Substitutions in a minibinder directed at diaminopimelate epimerase

The target is diaminopimelate epimerase from Bacteroidota, an enzyme of bacterial lysine biosynthesis; the sequence used may be a single domain of it. The site centers on a strand near its C terminus, together with neighboring strands, loops and part of a helix. All structures and binding effects described here are model predictions, and experiments might show something different.

Target sequence: MKISFYKYQGAGNDFIMLDGFSTSYDSGLDHRVVAALCDRRFGVGADGLIIINPLEELLDFEMLYYNADGKPGSMCGNGGRCAFQFARDLRIISDRSEFLATDVHEAFLHDDGNISLKMSDVKQVERLDARTFVVDTGSPHFVRIVDDIDAVDVFREGRAIRYSDAYKEKGINVNFIEILSDRIRIATYERGVEDETLACGTGVTASALVSMELNLLNGKIRVEAKGGTLFVEAERNTGNGQYVSVWLTGPAVKTFEGTIETEDIQRS

Starting minibinder, 73 residues: MAETYRFSRRTPPPGLRITVTISIEQAEETIAYARENGIDSPLFPEDLEALEALVESLRARGETSVEFPDAER

Folding the sequences together gives this model.
């Protein structure tokens, strides 16, 4: 079997993209084949793999996401923007879309080429202590405010929290943030990757909401990750502490393409 | 000419074959993004310097893209 693939990146987080409109992926993919494709030494190399599929509904497409280990993953904000841009490049959509990625997500294109992706509502920002928060954006995020993010050993400290008794079974993404007068700097140890990533869109979202909870930043919040700059906007419902109309804005760019030949890319 | 871009990987697993195509425009956008953001980690399967050398070679020859089959079969 010979299949066309496409590489996209959003804020340094890269994905193998498969066109489910041209080839059916109804039964999903063998996780070992996905992991081999995502391998940076022997495969294409990526943080994950995304398939966009047609739907028989009014929504424009379905987004299926696989972590680099080949297992299905949670909705990824960088991946969602990449899926939107890929759907545009395939001419399935133009400059706005509603699509399914577990939940329904809305996205639109800005004049500057950035993409806004509507994220899930967030029920609350849970404060554990003066500098520590937990936020569920659709995936769980631990957020720790630090004075100097460049002094943090993100891998070692992130791993210690990730595999602590509180989080070892279900896992959690660990975000270290430095809140400045006009922006946030972030570094994330990402669950499922089990290492620091260049950017985590849901971690960026969680971290911006923490700054809003503390009344430190508002409006269109600039968040600087190692892989690029993202922006977050949300509305706080002061009556219940919920965050709604949560938008994540950032880049998504095609980098290259190619073909894959394999006997076992599809299950059954 | 494929002298400036090389996969740093060994032979892929049996039953898996990968061919990569890149345009000069795609390579330049990747390089510009990586430089602007201070990214040293590859967004491409090769390092950034190899990608820059590929772009320079393609421009010198008046070419706009290159295909890299998995030649180590």

The binder's first strand pairs with the target strand through backbone hydrogen bonds, from binder Arg17, Thr19 and Thr21 to target Glu261, Thr259 and Glu257. Its first helix and nearby loops cover the adjoining surface. Each mutant is made from, and compared with, the best design so far, called the parent.

The first mutant models threonine 19 to arginine, which appears to leave predicted binding about the same. Either residue in this strand position makes the backbone hydrogen bond with target Thr259. Because that bond uses main-chain atoms, the side chain probably matters little to it. Thr19 is retained.

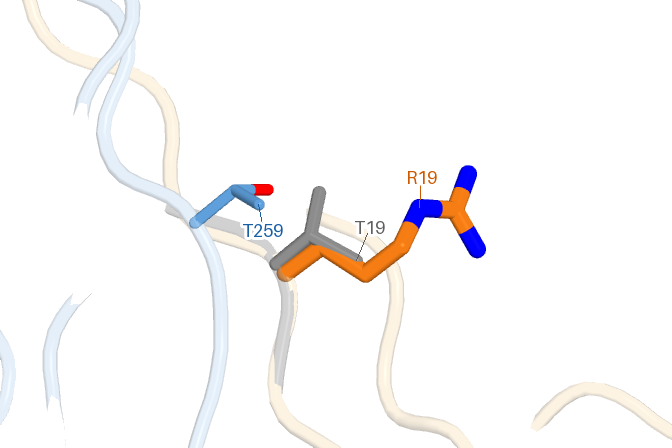
Threonine 19 to arginine beside target Thr259, with the old side chain in gray, the new one in orange and target residues in blue. In every panel, a dashed line is a polar contact in that particular model; some don't hold up in repeat predictions, and the text doesn't count them.

For arginine 9 to glutamine, glutamate 29 to aspartate and phenylalanine 44 to glutamine together, the predicted effect on binding is strongly unfavorable. In the parent, loop residue Arg9 grazes target Arg41, helix residue Glu29 grazes target Val253, and loop residue Phe44 rests against target Phe256. The mutant cannot be placed reliably on the target. Replacing an aromatic contact with a polar amide is a plausible cause, although the three substitutions are not tested separately.

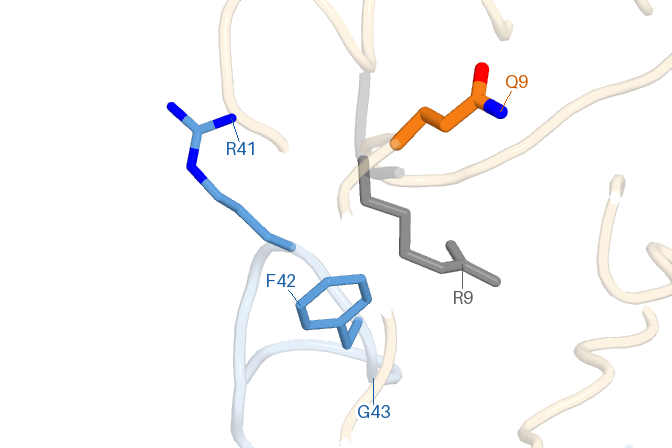
Arginine 9 to glutamine, with target Arg41, Phe42 and Gly43.

The modeled complex suggests that proline 13 to methionine, leucine 16 to serine and isoleucine 18 to phenylalanine greatly loosen binding relative to the parent. In the binder loop, Met13 keeps the contact with target Phe42 and adds Ile265, while Ser16 gives up the leucine's contact with target Leu37. On the strand, Phe18 still meets target Phe5 and Val44 but trades Gly43 for Ile260. Lost hydrophobic cover or a poorly fitting ring could each contribute.

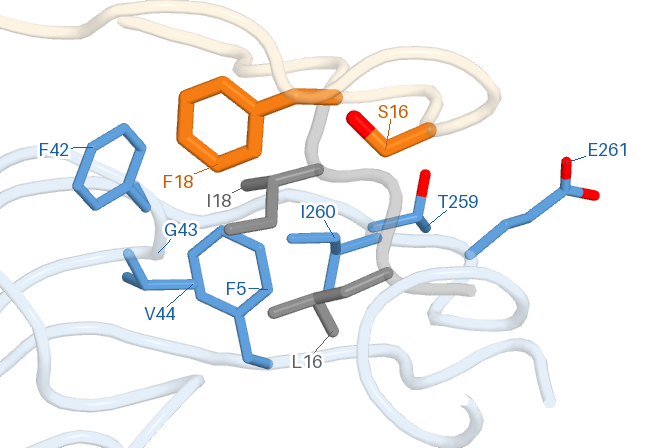
Isoleucine 18 to phenylalanine and leucine 16 to serine, with target residues including Phe5, Val44, Ile260 and Glu261.

Following proline 13 to isoleucine, the complex shows impaired predicted binding. This loop position moves from target Phe42 to Ala36, binder Pro12 takes over at Phe42, and binder Gln26 loses its contact with target Thr255. Proline restricts the backbone, so it may hold the loop in a shape that another hydrophobic residue does not preserve.

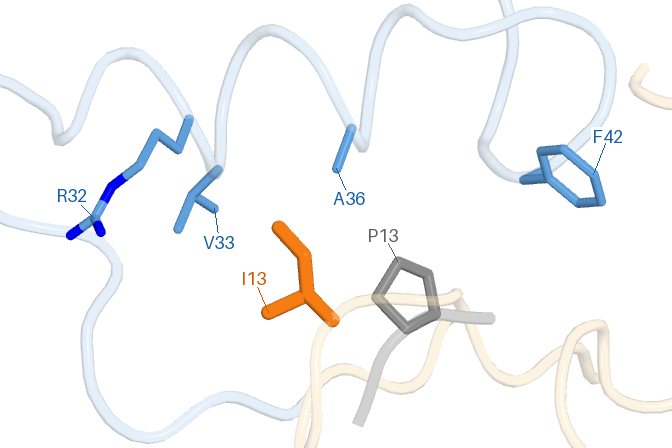
Proline 13 to isoleucine, with target Arg32, Val33, Ala36 and Phe42.

Modeled next is isoleucine 18 to methionine, which appears to impair binding severely. The parent's Ile18 projects from the strand onto target Phe5, Gly43 and Val44, whereas the mutant has no dependable bound arrangement. Both side chains are hydrophobic, which suggests that shape matters: isoleucine is branched and favors strands, while methionine is longer and more flexible.

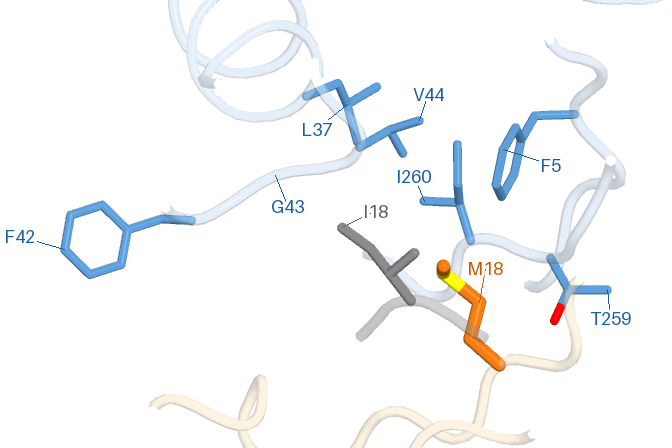
Isoleucine 18 to methionine, laid onto the parent's pose, with target residues including Phe5, Leu37, Gly43 and Val44.

The prediction for threonine 11 to proline gives its effect on binding as essentially null. Both residues only brush target Phe42 from the binder loop, so there seems to be little contact to gain or lose. The starting design remains the parent.

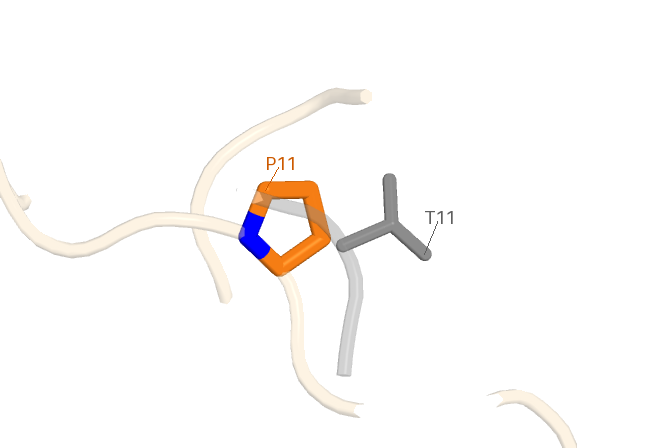
Threonine 11 to proline, with no target residue near enough to be drawn.

The model suggests that isoleucine 24 to leucine, glutamine 26 to glutamate and glutamate 29 to glutamine together tighten binding. All lie in the first helix. Glu26 keeps the glutamine's contact with target Thr255 and adds packing and a salt bridge with target Lys254, despite lying near the like charge of target Glu257. Position 24 has no steady target contact either way, and Gln29 only skims target Val253 and Lys254. The salt bridge is an attractive explanation, but this mutant does not isolate it. All three substitutions pass into the new parent.

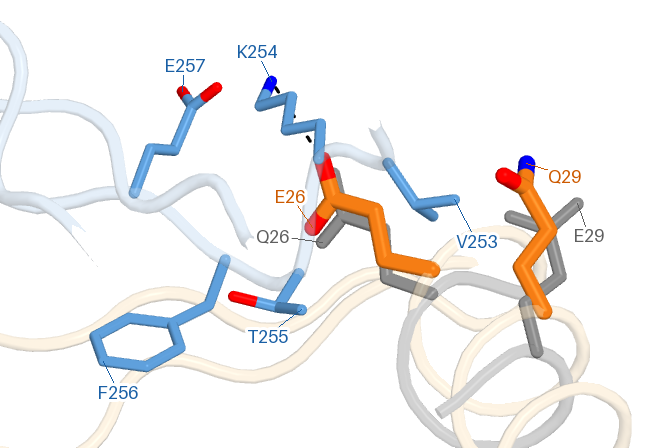
Glutamine 26 to glutamate and glutamate 29 to glutamine, with target Val253 through Glu257.

After threonine 21 to isoleucine, the complex is predicted to bind less well. The strand keeps its backbone bond to target Glu257, and Ile21 adds packing against Glu257 and Gly258, but the binder shifts. New contacts form, including binder Ile22 against target Phe256, while binder Glu26 stops packing against target Lys254 and binder Tyr33 leaves target Pro251. The shift may cost more than the added contacts return.

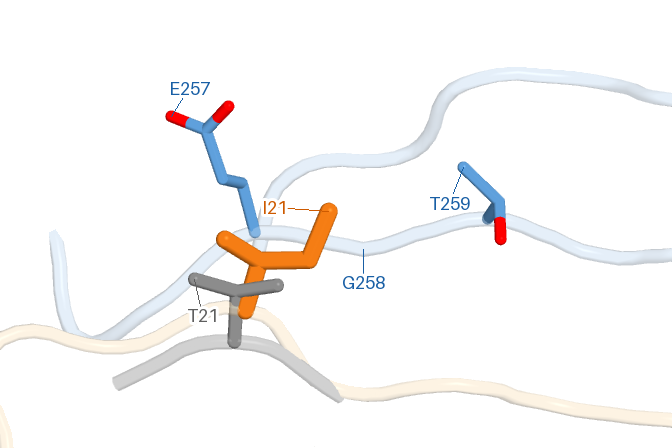
Threonine 21 to isoleucine, with target Glu257, Gly258 and Thr259.

When glutamate 26 to arginine is modeled, it appears to weaken binding greatly. Arg26 still lies against target Lys254 and Thr255, but the salt bridge is gone and the helix now presents a positive charge to the lysine. Binder Arg10 also replaces Pro13 against target Phe42. Since the local packing survives, charge is the likely cause, consistent with the earlier gain when glutamate replaces neutral glutamine.

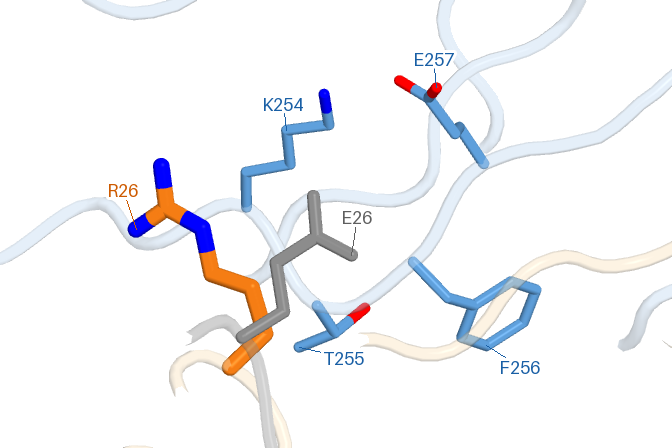
Glutamate 26 to arginine, with target Lys254, Thr255, Phe256 and Glu257.

For valine 20 to alanine, the computed effect on binding is about neutral. The smaller strand residue still reaches target Phe256, and binder Ile22 now joins it there, perhaps compensating for the lost bulk. The parent keeps Val20.

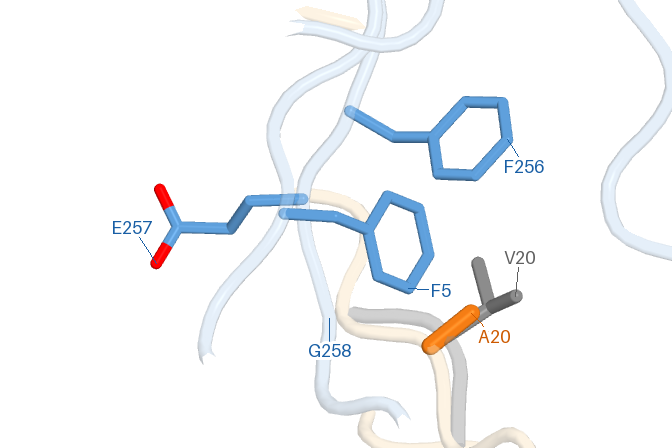
Valine 20 to alanine, with target Phe5, Phe256, Glu257 and Gly258.

The modeled complex suggests that valine 20 to isoleucine does not appreciably change binding relative to the parent. Isoleucine meets target Phe256 as valine does, and its extra carbon finds no new partner. Val20 again stays.

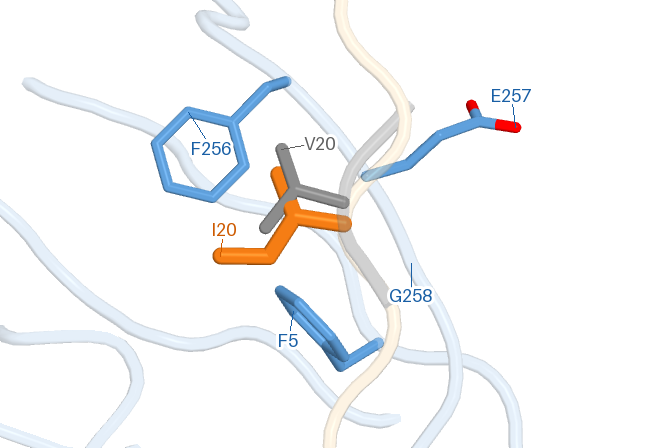
Valine 20 to isoleucine, with target Phe5, Phe256, Glu257 and Gly258.

Following tyrosine 33 to leucine, predicted binding falls sharply. From the first helix, Tyr33 lies against target Gln9 and Pro251 and forms a hydrogen bond to the backbone of target Gly227. Leucine retains only the Gln9 contact, and a new contact between binder Ile22 and target Phe256 does not offset the loss. The ring's reach and its hydroxyl probably suit this partly polar surface, though their contributions are not separated.

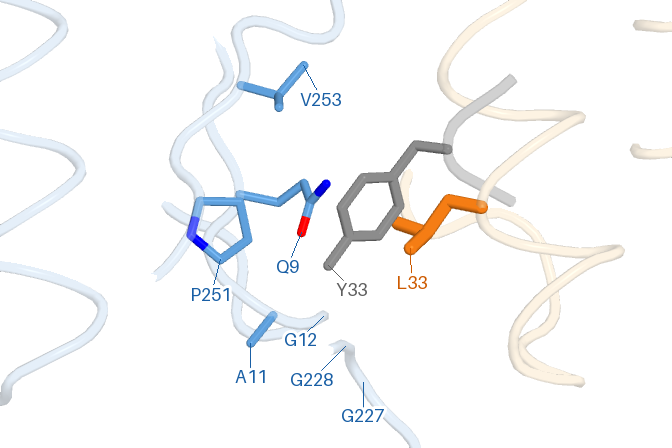
Tyrosine 33 to leucine, with target residues including Gln9, Gly12, Gly227 and Pro251.

Here the model combines isoleucine 18 to tryptophan, glutamate 26 to serine and tyrosine 33 to serine, and binding appears severely impaired. No trustworthy placement of the binder emerges. Tryptophan may be too large for the patch at target Phe5, Gly43 and Val44, while the serines would be expected to forfeit the salt bridge to target Lys254 and the bond to target Gly227. Single substitutions at each position are already unfavorable, so none can be singled out.

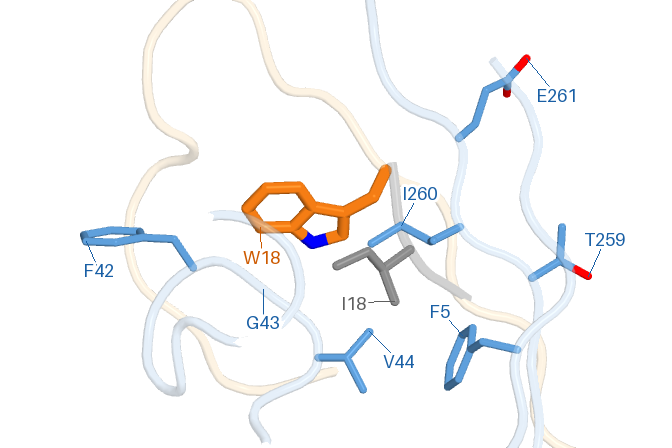
Isoleucine 18 to tryptophan, with target residues including Phe5, Gly43, Val44 and Ile260.

The prediction for phenylalanine 68 to leucine gives its effect on binding as favorable. This position, on the second strand, has no steady target contact before or after. Elsewhere, binder Ile22 gains target Phe256, and binder Tyr33 exchanges packing against target Pro251 for Gly227 and adds a hydrogen bond to the backbone of target Gly12. Binder Glu26 loses its packing against target Lys254 but keeps the salt bridge. The contacts offer no direct explanation, although altered packing within the binder could adjust how it sits. This mutant becomes the parent.

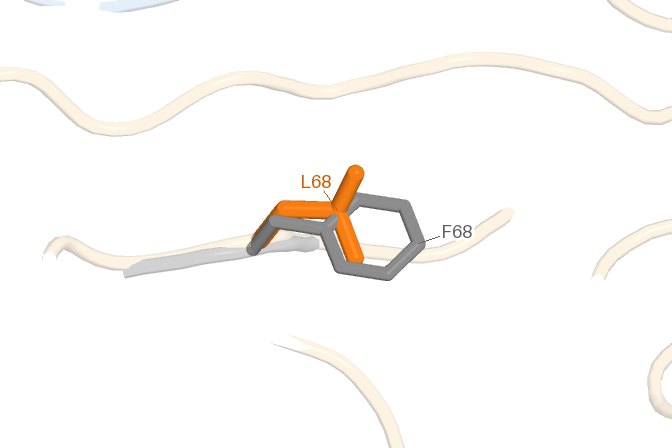
Phenylalanine 68 to leucine, with no target residue near enough to be drawn.

The model suggests that valine 20 to isoleucine, now made in the Leu68 parent, loosens binding. Position 20 still meets target Phe256, and binder Glu26 regains its packing against target Lys254, but binder Tyr33 loses its bond to target Gly12 and its packing against Gly227. Bulk that the earlier parent tolerates may disturb the adjusted fit, so a neutral result need not transfer between parents.

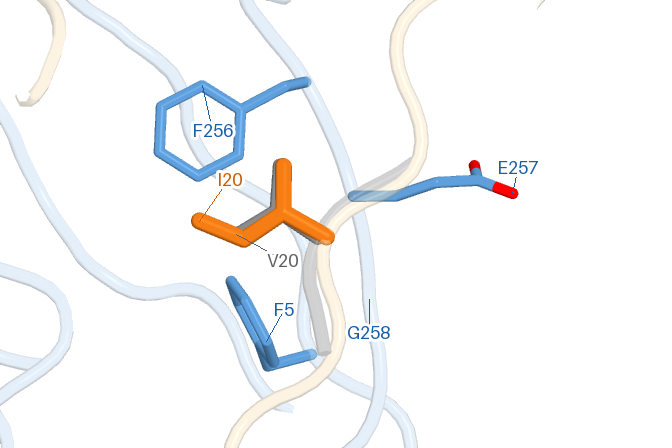
Valine 20 to isoleucine, shown with target Phe5 and Phe256 through Gly258.

The best design overall carries isoleucine 24 to leucine, glutamine 26 to glutamate, glutamate 29 to glutamine and phenylalanine 68 to leucine. It is predicted to bind far better than the starting design, and its interface is modeled with confidence.

Final sequence: MAETYRFSRRTPPPGLRITVTISLEEAEQTIAYARENGIDSPLFPEDLEALEALVESLRARGETSVELPDAER

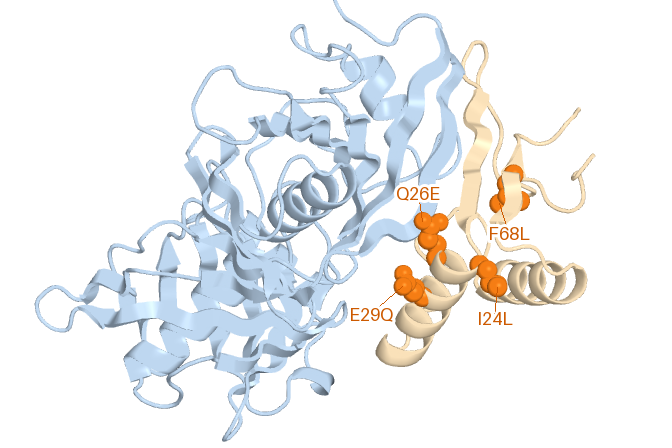
The whole final complex, with the target in pale blue, the binder in pale orange and side chains that differ from the start as orange spheres.

Against this target, the predictions favor a binder strand that pairs through the backbone at positions 17, 19 and 21, flanked by closely fitted hydrophobic side chains. These are isoleucine at 18 against target Val44, proline at 13 against target Phe42, and Val20, Ile22 and Phe44 around target Phe256. On the helix, they favor a negative charge at 26 opposite target Lys254, and tyrosine at 33 to reach the backbone of target Gly12 and Gly227. Away from the interface, leucine is preferred to phenylalanine at 68.

The predictions argue against methionine at 18, isoleucine at 13 or 21, a positive charge at 26, leucine at 33 and, once Leu68 is present, added bulk at 20. Aromatic residues at 18 and polar residues at 16 or 44 also look unfavorable, although that evidence comes only from combined substitutions.